# Mutating a minibinder against a PepSY-like domain

A lysine on one of the target's strands stands out at this site, where aspartates from separate parts of the binder converge on it. The target is a beta-lactamase-inhibitor-like PepSY-like domain-containing protein from *Allomuricauda*, and the minibinder has 73 residues. Nothing here has been assayed: all structures and effects on binding are model predictions.

Target sequence: MSIMKNLIIVLLLIGSSAQAYAQDVFFKAKLDAEEVPAAIVEAVEKDFPGFSVTEYAAIPLEVVDEEVFVDTTKKPGSEYDTYQLVLTQGNDRYLDATYKVDGELLSTVEHLKNVTPPARVRNSVAEMYPGWTIEKDAFKMVHYEGKKAKERYKLVLGKDDKKMKVFTDENGKILKVS

Starting binder: GAKVKLLEATKDGDRKVVTLLYEDDDTGEEVVFTATKEGDRTWLRIPADGFDVSMLPPTNEVADQALAELEAQ

The predicted pose of the binder on its target:
Amino acid sequence: MSIMKNLIIVLLLIGSSAQAYAQDVFFKAKLDAEEVPAAIVEAVEKDFPGFSVTEYAAIPLEVVDEEVFVDTTKKPGSEYDTYQLVLTQGNDRYLDATYKVDGELLSTVEHLKNVTPPARVRNSVAEMYPGWTIEKDAFKMVHYEGKKAKERYKLVLGKDDKKMKVFTDENGKILKVS
Amino acid sequence: GAKVKLLEATKDGDRKVVTLLYEDDDTGEEVVFTATKEGDRTWLRIPADGFDVSMLPPTNEVADQALAELEAQ
Repeated sequence: MSIMKNLIIVLLLIGSSAQAYAQDVFFKAKLDAEEVPAAIVEAVEKDFPGFSVTEYAAIPLEVVDEEVFVDTTKKPGSEYDTYQLVLTQGNDRYLDATYKVDGELLSTVEHLKNVTPPARVRNSVAEMYPGWTIEKDAFKMVHYEGKKAKERYKLVLGKDDKKMKVFTDENGKILKVS
Repeated sequence: GAKVKLLEATKDGDRKVVTLLYEDDDTGEEVVFTATKEGDRTWLRIPADGFDVSMLPPTNEVADQALAELEAQ
């Protein structure tokens, strides 16, 4: 009985530690709206009119010499200089906006599903892969302050019962196929 | 492909460094970066040009596991 109870305790402690270890990620310390600095609330309304903010979080993130430094030691509730806001517009569009405490927008990550790719993208894919049909499409944009925005299209192509994924830039240049 | 992969893990005294590869399934792009543990401090260092806030949850899980395994050795 004691050996079985000890084994159960060890397994539970190991399992609990593993789950706590994975769940003790400091990142995305969820906040209520009133915990967000007023400068950020004002900035997000100006920067992203027509979006709904669905989540607020604090992130222990600093930028030093073109590198992002994320302190993974900190726990939720620590003092933070940066905040993440999740914004949505309908079911197919959402944004991750990262703000400094003073309301400066550091980065934007935008996701769109079920968009019509620009003609340059559609034509490039049709020319390269005749006979294939675009079955799904998604757009992602990543913009870090002071850098050129990076725009990418992910296209799922089908022909008969075969599928492939094609990744392009905003001009339709084929970047990767898998 | 996994979203975050361990490329290398090194230990020099109290300093443990893991080199990671983030594969963005939405763009097809890859970013190489590091996670470091030294004493009680743990941090990521990511090129700003490759930073995407959505990489952080899968990164932390892989990095924490890899650093813990180095510490146990």

At the start, binder residues 42–48 pair backbone to backbone with target residues E66–T73. The binder's acidic segment D24–E29 faces that lysine, K140, along with the target's K150, R152 and K154. Each mutant is made from and compared with the template, the best design so far.

## Mutant 1: I46T

I46T, in binder strand 4, ranks far lower than the starting design. Threonine keeps isoleucine's backbone hydrogen bond with target V68, but the binder shifts, and its T42 and V53 lose their packing against target T72 and D96. The unchanged local contact does not explain the drop.

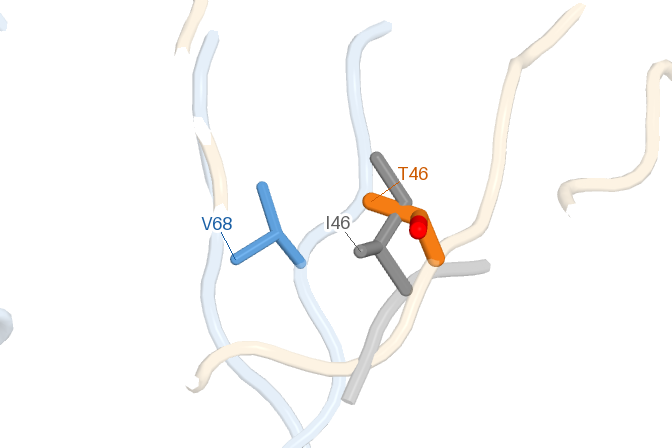
Binder mutation I46T beside target V68, with the old side chain gray, the new one orange and the target blue. Each close-up shows one of several predicted models, with close polar atoms joined by dashes; the text counts only contacts that most of the models share.

## Mutant 2: R45N and D52M

Combining R45N in strand 4 with D52M in the following loop is strongly disfavored by the calculation. R45's salt bridge to target E67 becomes a hydrogen bond, and the asparagine rests against target F69. Methionine gives up D52's salt bridge to target K140 and its contact with V109, finding no lasting partner. Lost charge pairing is a likely cause, though the two mutations cannot be separated here.

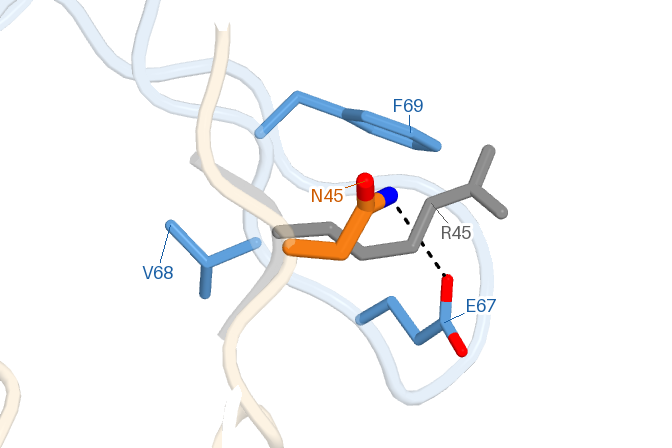
R45N near target E67, V68 and F69, with the old binder superimposed on the new pose.

## Mutant 3: N60S

N60S, in helix 1, ranks higher and becomes the template. Asparagine lies against target V25, whereas serine meets target F27, and binder P57 takes up the contact with V25. The smaller side chain may let the helix settle more comfortably onto this hydrophobic loop.

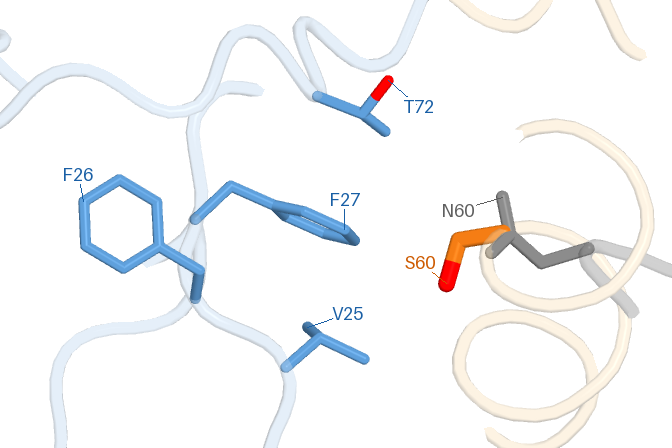
N60S among target V25, F26, F27 and T72.

## Mutant 4: K5R and E29D

With K5R in strand 1 and E29D in strand 3, the mutant ranks about level with the template and is not kept. K5 has no stable target contact, and arginine only grazes target I14. The shorter acid at position 29 trades salt bridges with target K150 and R152 for pairing with K140 as the binder moves. This basic patch seems to accept more than one arrangement of acids.

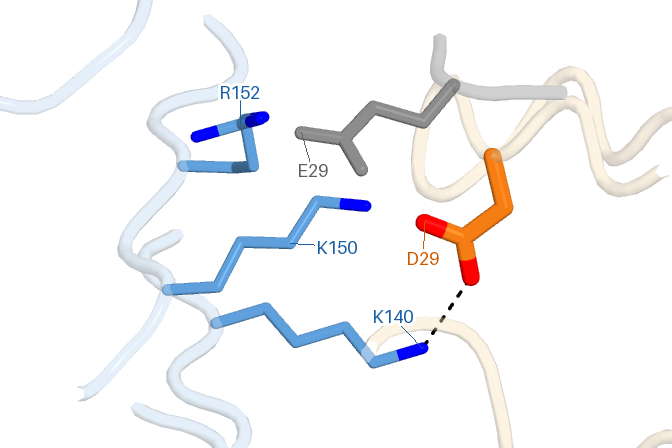
E29D with target K140, K150 and R152.

## Mutant 5: D52Y

The loop mutation D52Y ranks far worse. Aspartate sits against target V109 and pairs with K140, while tyrosine merely brushes target K150. In the shifted pose, binder D24, D26 and T27 also lose contacts with K140. This single mutation suggests that a small acid suits position 52, which also fits the result for the pair containing D52M.

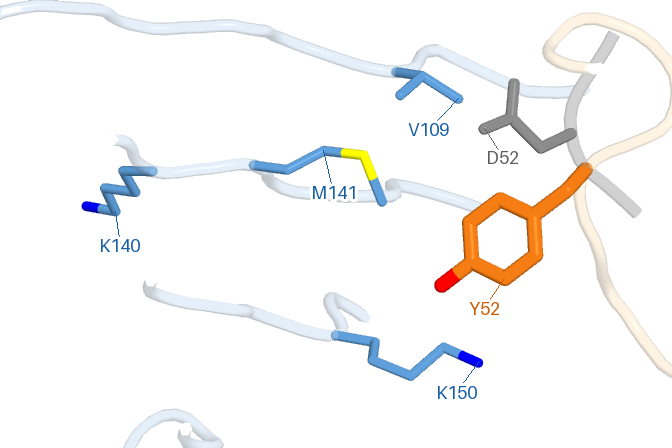
D52Y with target V109, K140, M141 and K150.

## Mutant 6: I46T

Made on the N60S template, I46T ranks better and is carried forward. Both residues again make the backbone hydrogen bond with target V68. The pose adjusts so that binder D52 gains packing against target K140, while binder W43 leaves target F69. Threonine suits β-strands, but that cannot explain the opposite outcome in mutant 1. The backgrounds differ only by N60S, so the predicted effect appears to depend on that mutation.

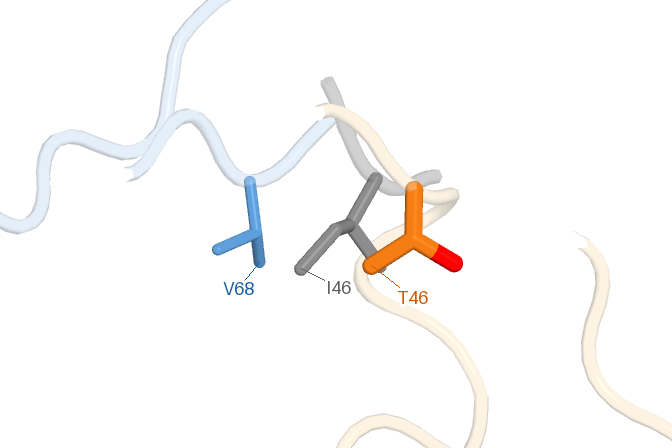
I46T next to target V68.

## Mutant 7: P58I

P58I, in helix 1, ranks far below the template. Proline has no persistent target partner, and isoleucine only skims target Y21. The binder nonetheless moves, and its D24 and D26 lose their salt bridges to target K140. Proline may help by shaping the start of the helix, since direct contacts offer no explanation.

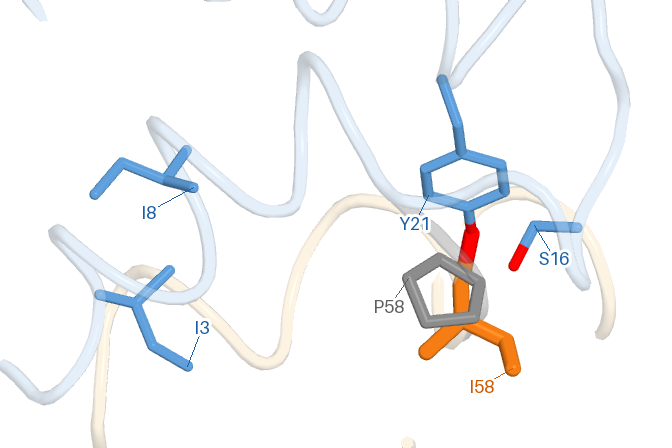
P58I with target I3, I8, S16 and Y21.

## Mutant 8: L44I and S54A

L44I in strand 4 and S54A in helix 1 together rank much lower. Isoleucine retains the backbone bond with target V70 but leans on target F27 instead of T72. Position 54, previously without a stable contact, gains backbone hydrogen bonds to target K28 and Q84, while binder D52 loses packing against target K140. The new bonds apparently come with a poorer overall fit, for which either mutation could be responsible.

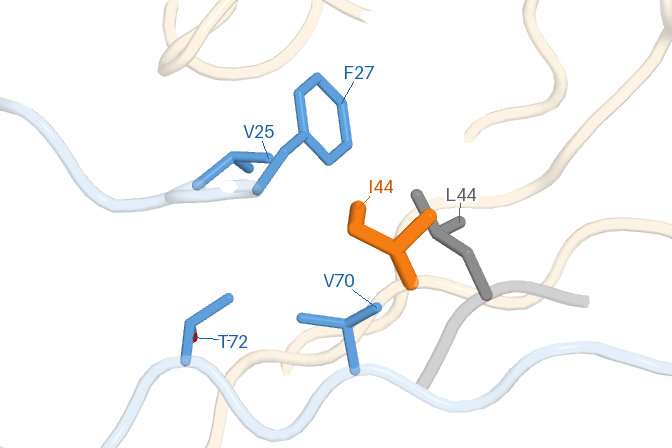
L44I among target V25, F27, V70 and T72.

## Mutant 9: A48R

A48R, in the loop after strand 4, ranks about the same, so the template keeps alanine. Arginine preserves the backbone bond with target E66 and the contact with Y144, reaches target V63, and adds a salt bridge to E66. It also brings its positive charge near target K147, and binder D26 loses its bridge to target K140. These gains and costs plausibly cancel.

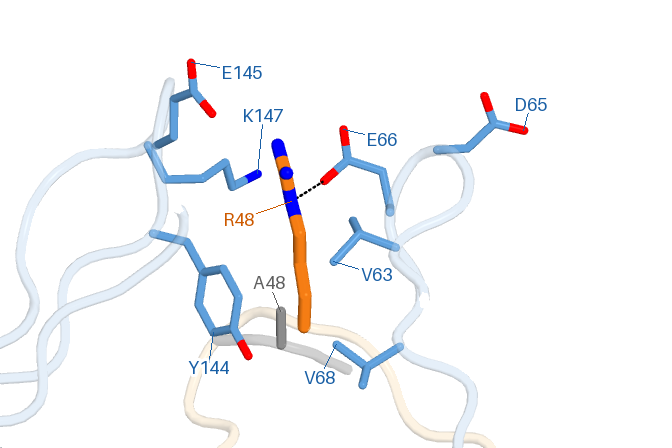
A48R with nearby target residues, including V63, E66, Y144 and K147.

## Mutant 10: F51M

F51M, in the same loop, is heavily disfavored by the calculation. Phenylalanine nestles against target L61 and V68. The methionine mutant cannot be placed reliably on the target, so its contacts are unknown. A rigid aromatic ring probably covers this hydrophobic patch better than a flexible chain does.

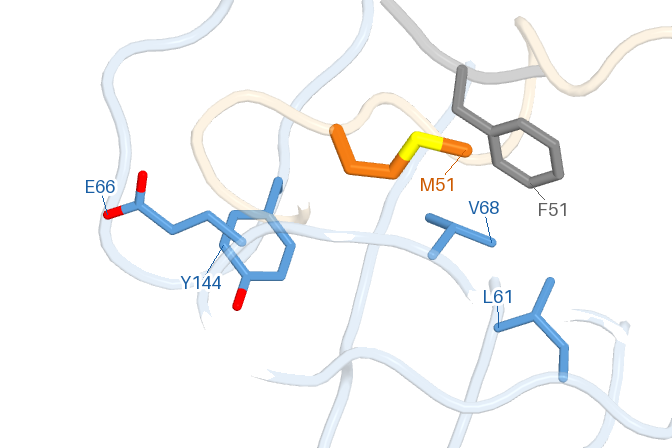
F51M overlaid on the earlier design's pose, near target L61, E66, V68 and Y144.

## Mutant 11: R41Y

In strand 4, R41Y ranks far worse. Tyrosine lies against target D71 and T73 but cannot replace arginine's salt bridge to D71. As the pose changes, binder T42 loses its backbone pairing with target T72, and binder F51 leaves target L61. The charge pair may help hold this end of the strand in place.

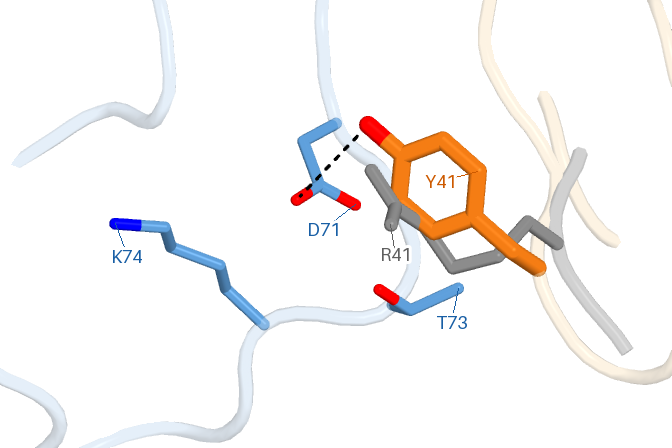
R41Y beside target D71, T73 and K74.

## Mutant 12: G28V

G28V, in strand 3, ranks much lower than the template. Glycine scarcely reaches target F167 and K176, whereas valine presses against both. The binder repositions, and its D24 and D26 no longer pair with target K140. Added bulk or reduced backbone freedom may be displacing the acidic segment.

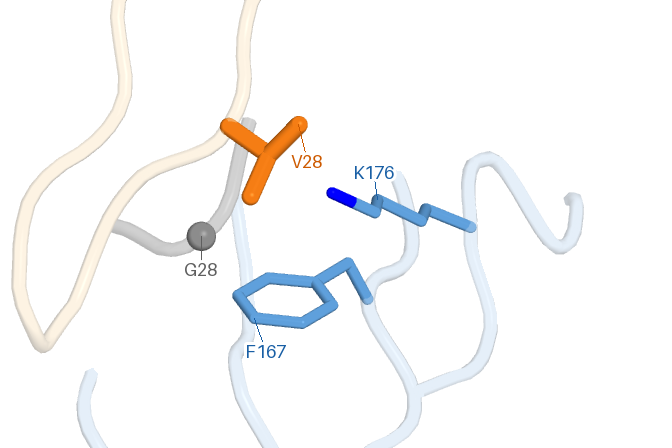
G28V near target F167 and K176, with the old binder superimposed on the new pose.

## Mutant 13: D49S and V53P

D49S in the loop and V53P at the start of helix 1 are together favored by the calculation, and both enter the template. Position 49 exchanges a salt bridge with target K150 for a backbone hydrogen bond. Proline keeps valine's contact with target Q84 and adds D96, and binder T42 regains backbone pairing with target T73. Proline often suits a helix's first turn and may steady this one, but neither mutation is tested alone.

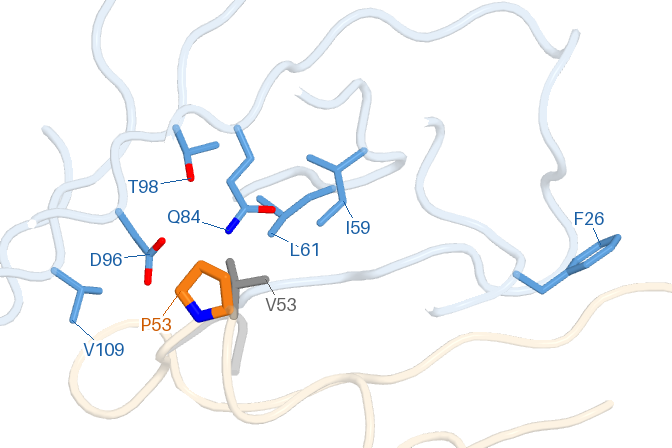
V53P with surrounding target residues, including Q84, D96, T98 and V109.

## Mutant 14: R45Q and E61A

The mutant carrying R45Q in strand 4 and E61A in helix 1 ranks far lower. Glutamine stays against target F69 but reduces the salt bridge with E67 to a hydrogen bond. Binder E61 has no lasting contact, and alanine hardly reaches target A18. Binder D24 and D26 again lose their bridges to target K140. The parallel with R45N suggests that arginine's charge matters, although both tests include a second mutation.

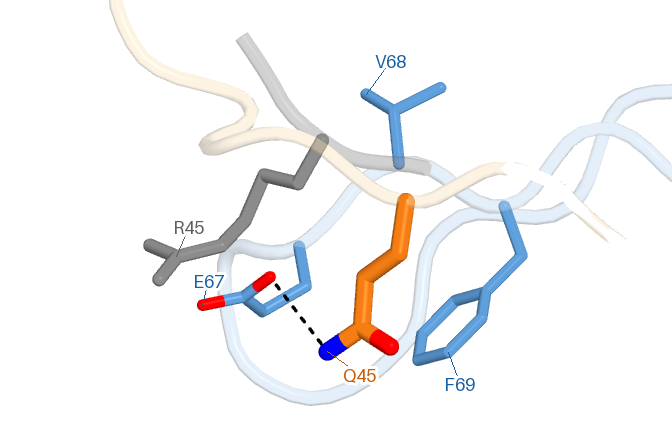
R45Q beside target E67, V68 and F69.

## Mutant 15: D40F

D40F, in the loop before strand 4, ranks far worse. Aspartate makes only glancing contact with target T73, and the mutant yields no trustworthy pose. The contacts do not explain this, though a large hydrophobic residue might disturb the binder's own turn.

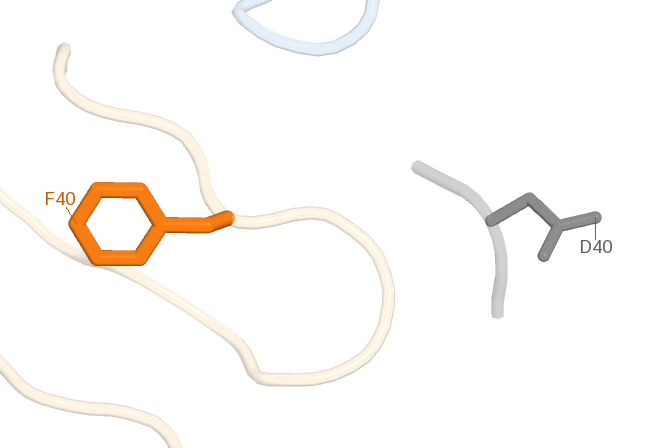
D40F overlaid on the earlier design's pose, with no target residue close enough to draw.

## The resulting design

The best design is mutant 13, which carries I46T, D49S, V53P and N60S. It ranks far higher than the start and has a confidently predicted interface.

Final binder: GAKVKLLEATKDGDRKVVTLLYEDDDTGEEVVFTATKEGDRTWLRTPASGFDPSMLPPTSEVADQALAELEAQ

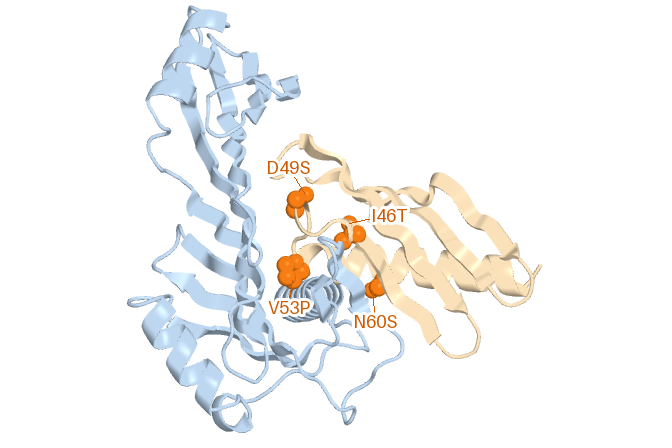
The final complex, with the target pale blue, the binder pale orange and side chains that differ from the start as orange spheres.

## What this target wants from a binder

The predictions favor backbone pairing between binder positions 42, 44, 46 and 48 and the target's E66–T73 stretch, with binder R41 and R45 opposite target D71 and E67. They also favor acids at binder positions 24–26, 29 and 52, facing the basic patch around target K140. Position 29 appears to tolerate either acid.

For nonpolar contact, the preferred design sets binder F51 against target L61 and V68, and binder L56, P57 and a small S60 against the target loop bearing V25 and F27. Binder T46 is favored only with S60 present, and S49 and P53 are supported only as a pair.

The calculations argue against neutralizing the binder's R41, D52 and probably R45, replacing F51 with a flexible chain, adding bulk at G28 or D40, or exchanging P58 for isoleucine. Extra local contacts are no guarantee of better predicted binding, especially when the binder's acids lose their hold on target K140.